# Fitting a minibinder to an Imm33-like domain

A tryptophan sits on a strand of the target, an Imm33-like domain-containing protein from Pseudomonadota, in a site rich in tyrosines and acidic residues. The binder is a helical protein of 66 residues. All structures and binding outcomes here are computed, not measured.

Target: MHLEDLQKQICEKYNSKYIPLDGREMVAFAMQSLGQQPIYAVRIYLEKEENVSWFIHCGEYSSASDFYQAMHVSHLQEYLPKILPYLALEQGFHVIIDKHGYEDVWLNPIVE

Starting binder: SREALLRFFKRLLRREGVRFDEEAEEFFEAVYASEDDGISKVEEQVAYLAARQRARHIEEYRRRRQ

Computed backbone of the complex, before any changes:
């Protein structure tokens, strides 16, 4: 099954618009966290001039200024292919998945 | 003004995927009461709240996995 089909299935499952990353968009991934569980990802709203739309890490979060490294999705595919089906979820979505089939996907309330 | 700073704070929270809840409101009021550069302080508090929320979600995951 192609990645686009998987992304559309995930968006349909969670009642999300299908918003694939465009060619200018990048992701932030905490490379030092690779190998830990779970995978946590969140899609943010971009300001003008910004192009890093997803923040992704494994295991423990760190607020260190060098925790995240920006990269293109093609590079992320080499490290975390399992997260790619979720990356067309609309802004505000959070994802937690692990190697044992755990999946928790939710949208932060936008009541503001 | 307070309203402008509050709109900026809420915008930054949305950018970080953080819900504006009672706890976030308490942090905003503390920043506003400080009478310092509100923009810089708001940015710091949003980063802190985002870090806390992400840590809570991971802790909750770990509890569910036990």
């Amino acid at each position: 099954m192609h990645l686009e089909d998987l992304q559309k299935q995930i968006c349909e499952k969670y009642n999300s618009k299908y918003i694939p990353l465009d060619g200018r968009e990048m992701v932030a991934f905490a490379m030092q966290s690779l190998g830990q569980q779970p995978i946590y990802a969140v899609r943010i709203y971009l300001e003008k001039e910004e192009n890093v739309s997803w923040f992704i890490h494994c295991g423990e979060y760190s607020s260190a200024s060098d925790f995240y490294q920006a990269m293109h999705v093609s590079h992320l595919q080499e490290y975390l292919p399992k997260i790619l089906p979720y990356l067309a979820l609309e802004q505000g979505f959070h994802v937690i998945i692990d190697k044992h089939g755990y999946e928790d996907v939710w949208l932060n309330p936008i009541v503001e | 003004s307070r309203e402008a700073l509050l709109r900026f704070f809420k915008r930054l929270l949305r950018r970080e995927g953080v819900r504006f809840d009672e706890e976030a409101e308490e942090f905003f009021e503390a920043v506003y009461a400080s009478e310092d550069d509100g923009i810089s302080k708001v940015e710091e508090q949003v980063a802190y709240l985002a870090a806390r929320q992400r840590a809570r979600h991971i802790e909750e995951y770990r509890r569910r996995r036990q």

Each step makes two substitutions in the incumbent, the best design so far. Residues belong to the binder unless identified as the target's.

## Step 1: R to E at position 14, R to K at position 65

R14 rests on target Y45; R65 forms a salt bridge with target D98 and touches target H100 and Y102. Are these substitutions worth keeping?

Prediction: No, binding declines, and no reliable pose emerges. Adding negative charge near an acidic surface may contribute.

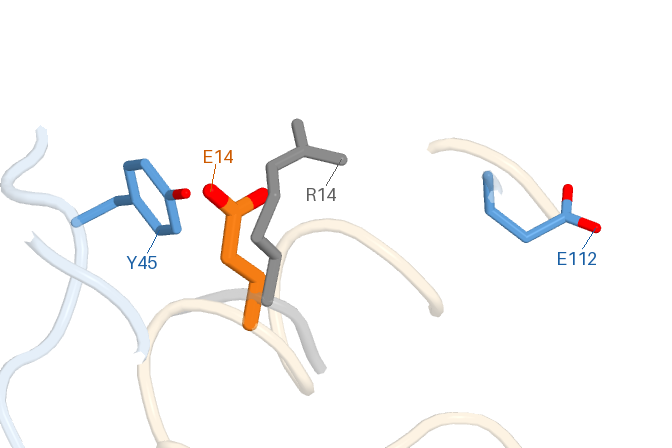
R to E at position 14 near target Y45 and E112, with the old side chain gray, the new orange and target residues blue. Dashes in these pictures mark polar contacts in a single prediction; the text counts only contacts that most of the models share.

## Step 2: A to E at position 51, I to M at position 58

A51 touches target Y61, and I58 meets target P38 and Y40. Is binding impaired?

Prediction: No, it is roughly preserved, and the incumbent stays. In a shifted pose, E51 only grazes target Y61, and M58 keeps target P38 alone. A new hydrogen bond from H57 to target D104 may offset the losses.

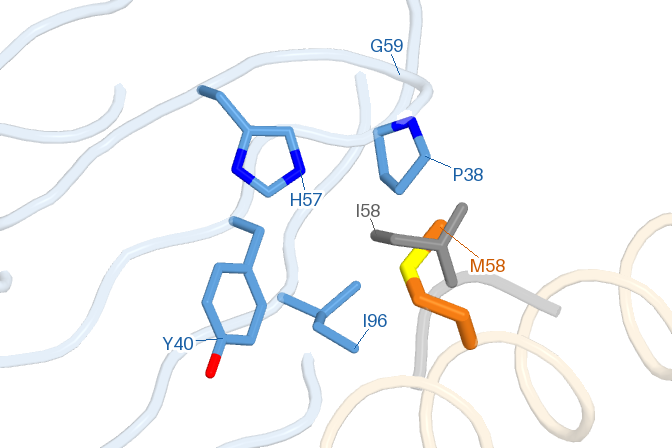
I to M at position 58, near target P38 and Y40.

## Step 3: R to K at position 11, E to R at position 16

R11 pairs with target E47, while E16 brushes target V42 and I44. How is the thermodynamic favourability of binding affected?

Prediction: It goes down. With no dependable pose, contacts cannot explain why.

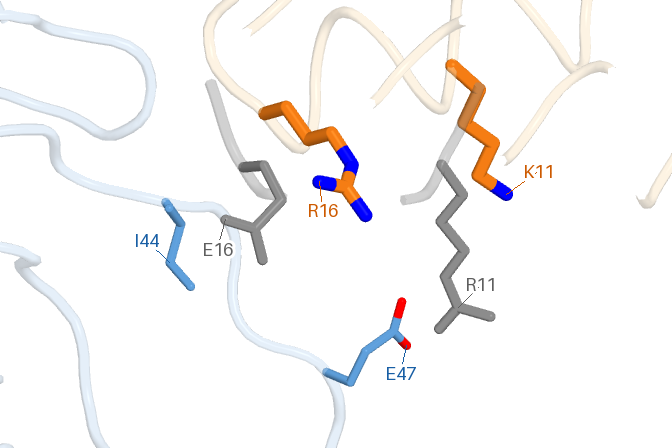
R to K at position 11 and E to R at position 16, near target I44 and E47.

## Step 4: A to K at position 51, Y to L at position 61

A51 touches target Y61. The binder's own Y61 nestles among target P38, I96, D98 and Y102, hydrogen-bonding to the aspartate. What is the expected outcome?

Prediction: Probably diminished binding, with uncertain placement. Leucine's lack of a ring and a hydrogen-bond donor may matter.

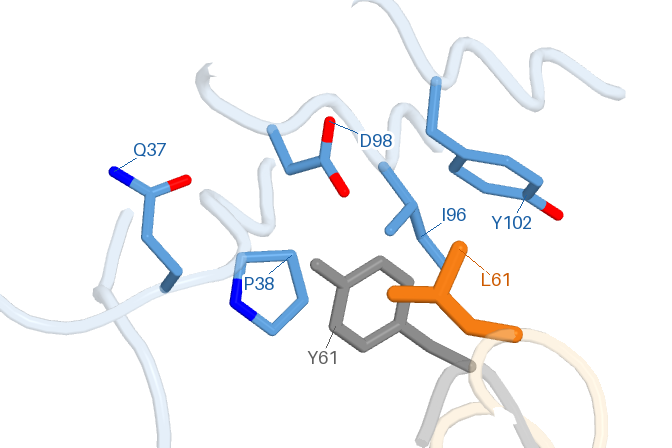
Y to L at position 61, near target P38, D98 and Y102.

## Step 5: R to K at position 11, Y to I at position 61

R11 pairs with target E47, and Y61 bonds to target D98. Would this pair be worth adopting?

Prediction: No, binding declines, and the pose is unresolved. Isoleucine cannot supply tyrosine's hydrogen bond, though K11 may share the blame.

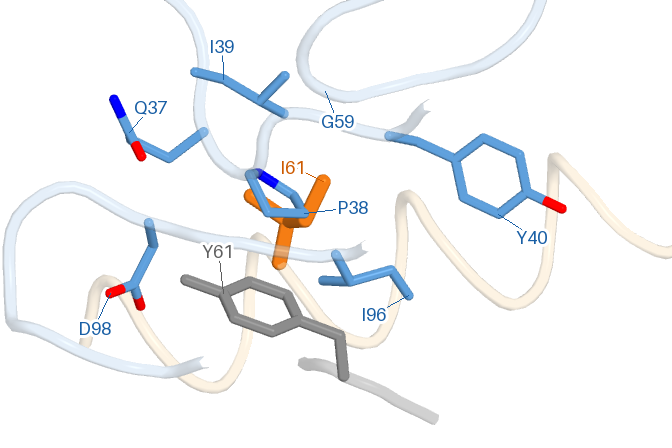
Y to I at position 61, near target P38, I96 and D98.

## Step 6: Y to M at position 61, R to H at position 65

Both original residues engage target D98 and Y102. Is binding impaired?

Prediction: Yes, it is impaired. No trustworthy pose is available, but methionine and a mostly neutral histidine are plausibly poorer partners for the aspartate.

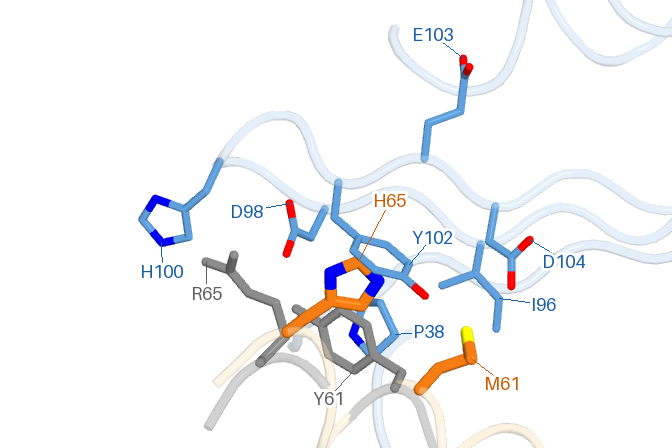
Y to M at position 61 and R to H at position 65, near target D98 and Y102.

## Step 7: I to L at position 58, R to H at position 65

I58 lies against target P38 and Y40, and R65 pairs with target D98. What happens to the favourability of binding?

Prediction: It falls, leaving the placement unclear. Losing arginine's charge is a possible cause, as is leucine's different branching.

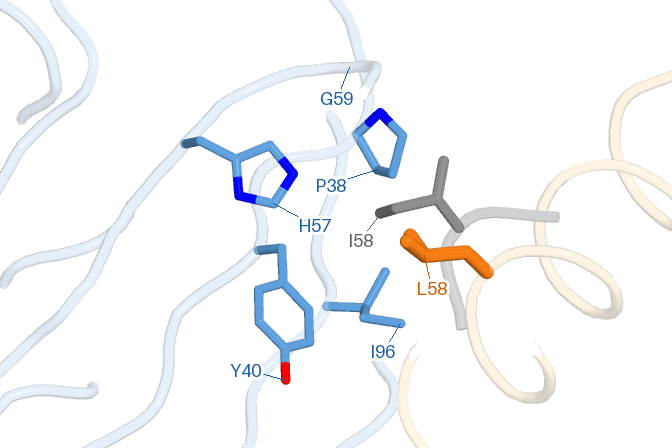
I to L at position 58, near target P38 and Y40.

## Step 8: R to W at position 54, Y to N at position 61

R54 lies against target Y40 and Y61; binder Y61 sits by target P38 and D98. What outcome is expected?

Prediction: Probably weaker binding, without a settled pose. Tryptophan may crowd the tyrosines, or asparagine may be too short to replace a ring.

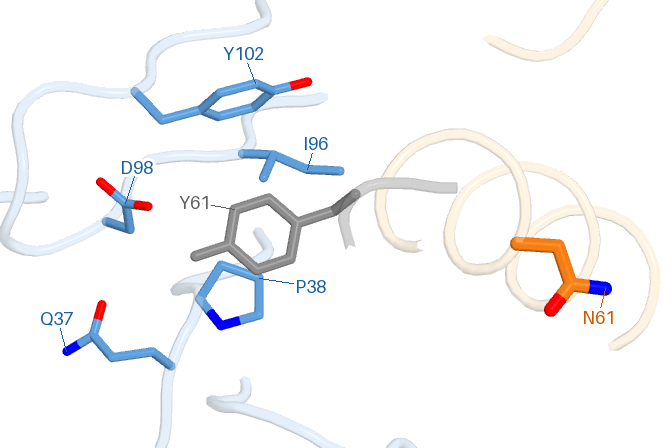
Y to N at position 61, near target P38, D98 and Y102.

## Step 9: R to P at position 14, R to M at position 15

Both arginines touch target Y45, and R15 forms salt bridges with target E47 and E50. Are the replacements worth keeping?

Prediction: No, binding declines, and no credible pose results. Proline may distort the first helix, and methionine cannot form salt bridges.

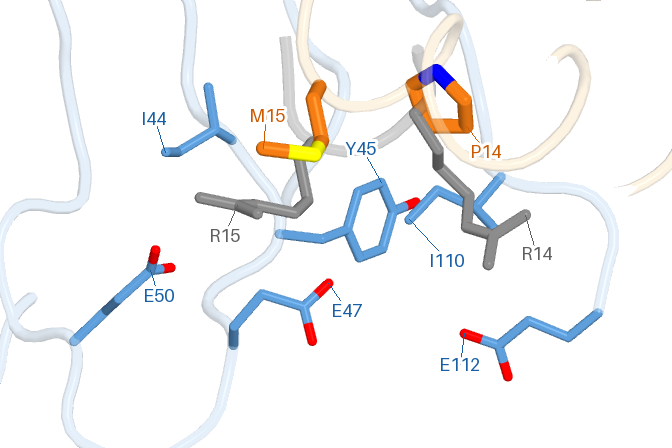
R to P at position 14 and R to M at position 15, near target Y45, E47 and E50.

## Step 10: A to E at position 47, A to F at position 50

Neither alanine, both in the third helix, makes lasting contact with the target. Is binding impaired?

Prediction: Not at all; it is enhanced, and both substitutions enter the incumbent. F50 reaches target I110, while E47 makes no steady contact, suggesting that added hydrophobic packing helps. The pose shifts: the E16 backbone bonds to target H94, and R11 loses its salt bridge.

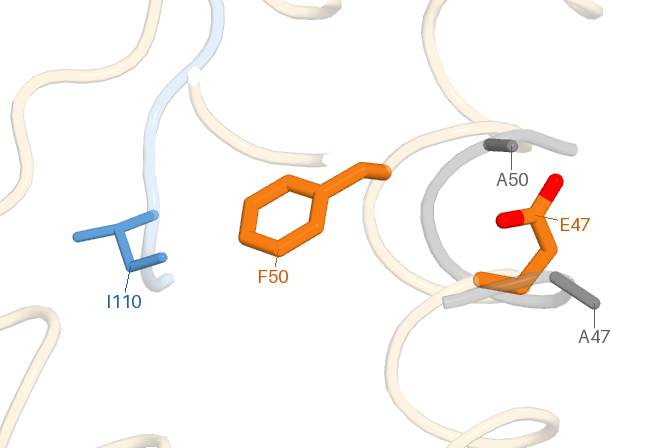
A to E at position 47 and A to F at position 50, with target I110.

## Step 11: E to Y at position 16, Y to W at position 61

E16 now hydrogen-bonds to target H94 and N108; Y61 still meets target P38, I96, D98 and Y102. How does the favourability of binding respond?

Prediction: It rises greatly, and both substitutions are carried forward. Y16 rests on target I44, and the shifted R15 backbone bonds to that of target Y45. W61 trades target I96 for Q37 and keeps the hydrogen bond to target D98. Both rings probably bury more surface, but their contributions cannot be separated.

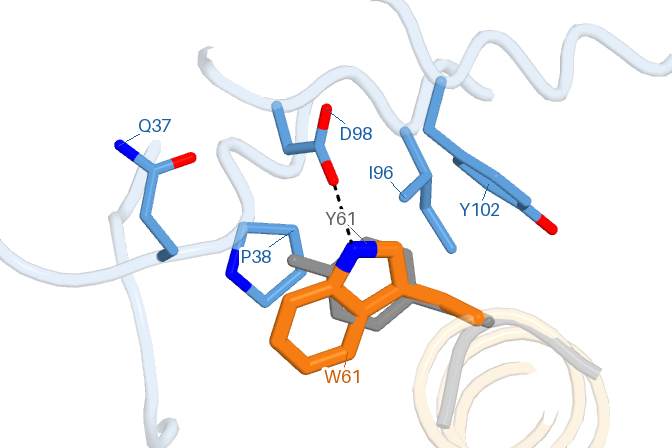
Y to W at position 61, near target Q37, P38 and D98.

## Step 12: G to S at position 17, H to F at position 57

The backbone of loop residue G17 bonds to target H94 and N108. H57 bonds to target D104 and touches target W106. What is the expected outcome?

Prediction: Probably much weaker binding. S17 adds hydrogen bonds and F57 meets target Y40, H94 and W106, but the bond to target D104 goes, and R15 and Y16 lose bonds too. The loop may need glycine's flexibility, or the aspartate a polar partner.

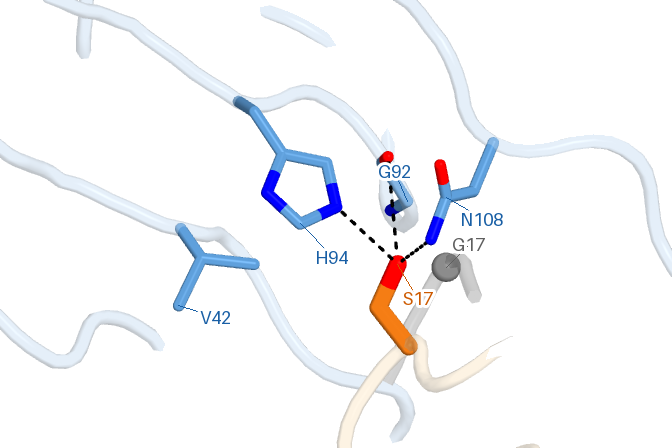
G to S at position 17, near target G92, H94 and N108.

## Step 13: K to V at position 10, R to M at position 54

K10 touches target V111, and R54 lies against target Y40 and Y61. Is this pair worth adopting?

Prediction: No, binding declines sharply. Those contacts persist and M54 adds target H57, while Y16 loses its backbone bond to target H94. The contacts do not explain so large a drop.

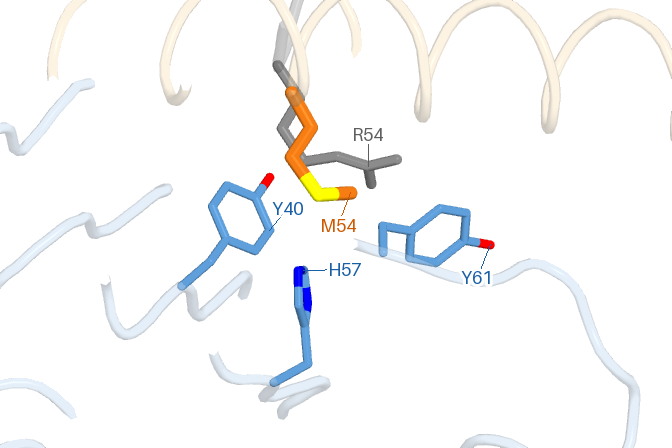
R to M at position 54, near target Y40, H57 and Y61.

## Step 14: R to Y at position 54, W to Y at position 61

R54 touches target Y40 and Y61; W61 meets target Q37, P38, D98 and Y102. Is binding impaired?

Prediction: Yes, severely. Y54 adds hydrogen bonds to target H57 and G59, while binder Y61 loses target Q37. The smaller ring at 61 or the lost charge at 54 may be responsible.

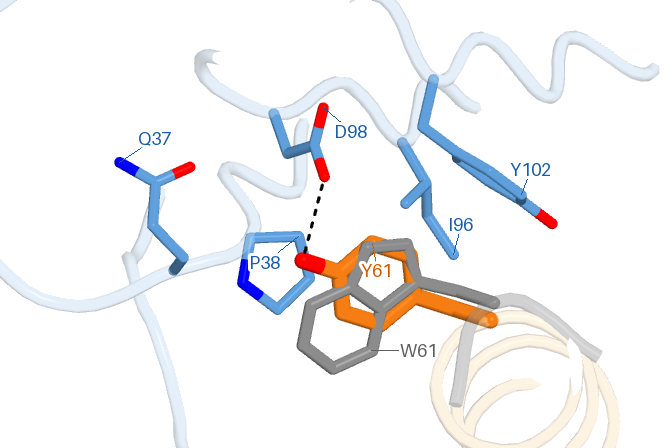
W to Y at position 61, near target Q37, P38 and D98.

## Step 15: R to K at position 14, R to G at position 65

R14 touches target Y45, and R65 engages target D98 and H100. How is the favourability of binding affected?

Prediction: It drops steeply. K14 gains target I44 and E50, but G65 has no stable contact, R15 loses its bonds to the target Y45 backbone, and Y16 leaves target I44. Losses at either end of the interface could be the cause.

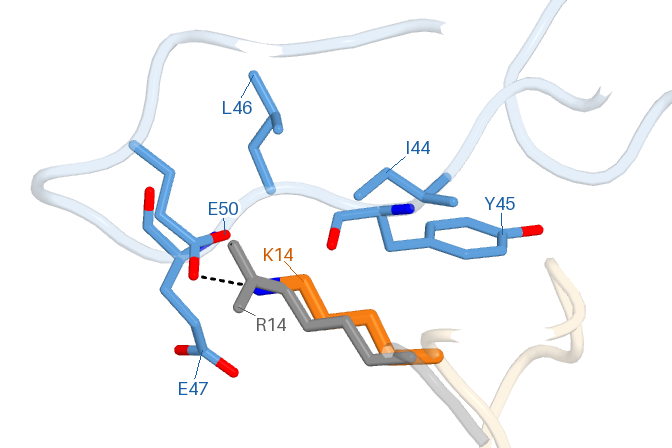
R to K at position 14, near target I44, Y45 and E50.

## Step 16: R to L at position 19, H to R at position 57

Loop residue R19 touches target N108; H57 engages target D104 and W106. What outcome is expected?

Prediction: Probably improved binding, so both substitutions join the incumbent. L19 adds target P109, and R57 forms a salt bridge with target D104 while staying against the tryptophan. Charge pairing and nonpolar packing may outweigh the loss of Y16's backbone bond to target H94.

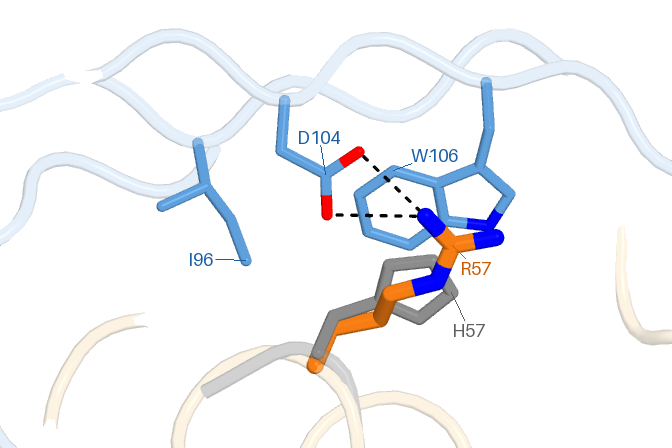
H to R at position 57, near target D104 and W106.

## Step 17: V to N at position 18, I to K at position 58

V18 skims target N108 and V111, while I58 rests on target P38 and I96. Are these substitutions worth keeping?

Prediction: No, binding declines greatly. N18 touches target L107, and K58 bonds to target H57 and G59. That probably fails to repay the lost hydrophobic packing and the loss of G17's backbone bonds.

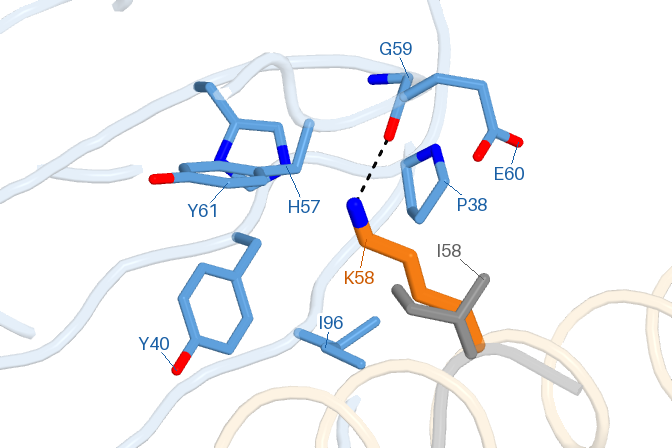
I to K at position 58, near target P38, H57, G59 and I96.

## Step 18: R to E at position 57, R to E at position 62

R57 pairs with target D104, and R62 grazes target E60. Is binding impaired?

Prediction: Yes, heavily, and no reliable pose remains. Both glutamates would face acidic residues, making repulsion the likely reason.

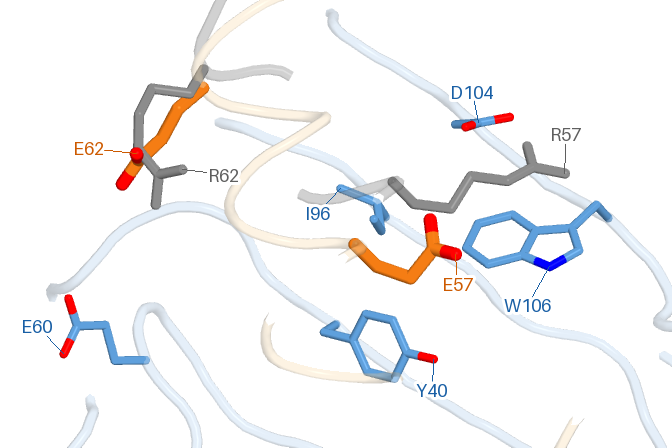
R to E at positions 57 and 62, near target E60, D104 and W106.

## The final design

The incumbent from step 16 is the overall best, predicted to bind far better than the start. Its new residues are Y16, L19, E47, F50, R57 and W61.

Final binder: SREALLRFFKRLLRRYGVLFDEEAEEFFEAVYASEDDGISKVEEQVEYLFARQRARRIEEWRRRRQ

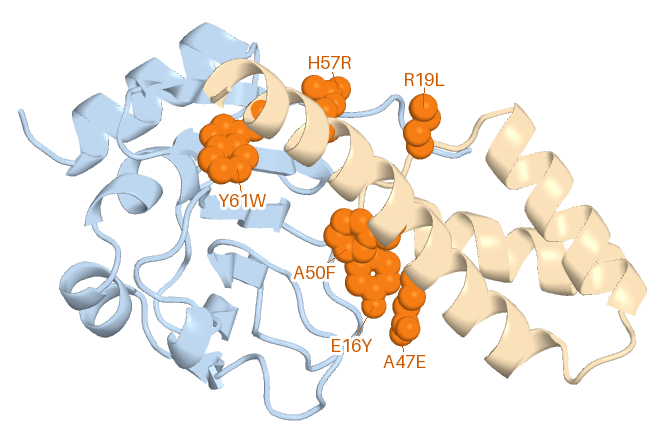
The final complex, with the target pale blue, the binder pale orange and side chains that differ from the start as orange spheres.

## What this target wants

Because substitutions come in pairs, preferences at single positions are inferences. On the third helix, the predictions favour a large aromatic hydrogen-bond donor at 61, beside target P38 and D98, and arginine at 57, against target D104 and W106. They also favour F50 and R54 against target Y40, and a hydrophobic residue at 58 against target P38.

On the first helix and adjoining loop, they favour arginines at 14 and 15 by target Y45, an aromatic at 16 on target I44, glycine at 17 bonding to target H94 and N108, and a nonpolar residue at 19 by target P109.

They disfavour acidic residues facing the target's acids, proline in the first helix, nonaromatic residues at 61, and replacing R54 or R65. Extra contacts alone do not ensure better predicted binding, particularly when backbone hydrogen bonds around positions 15 to 17 are lost.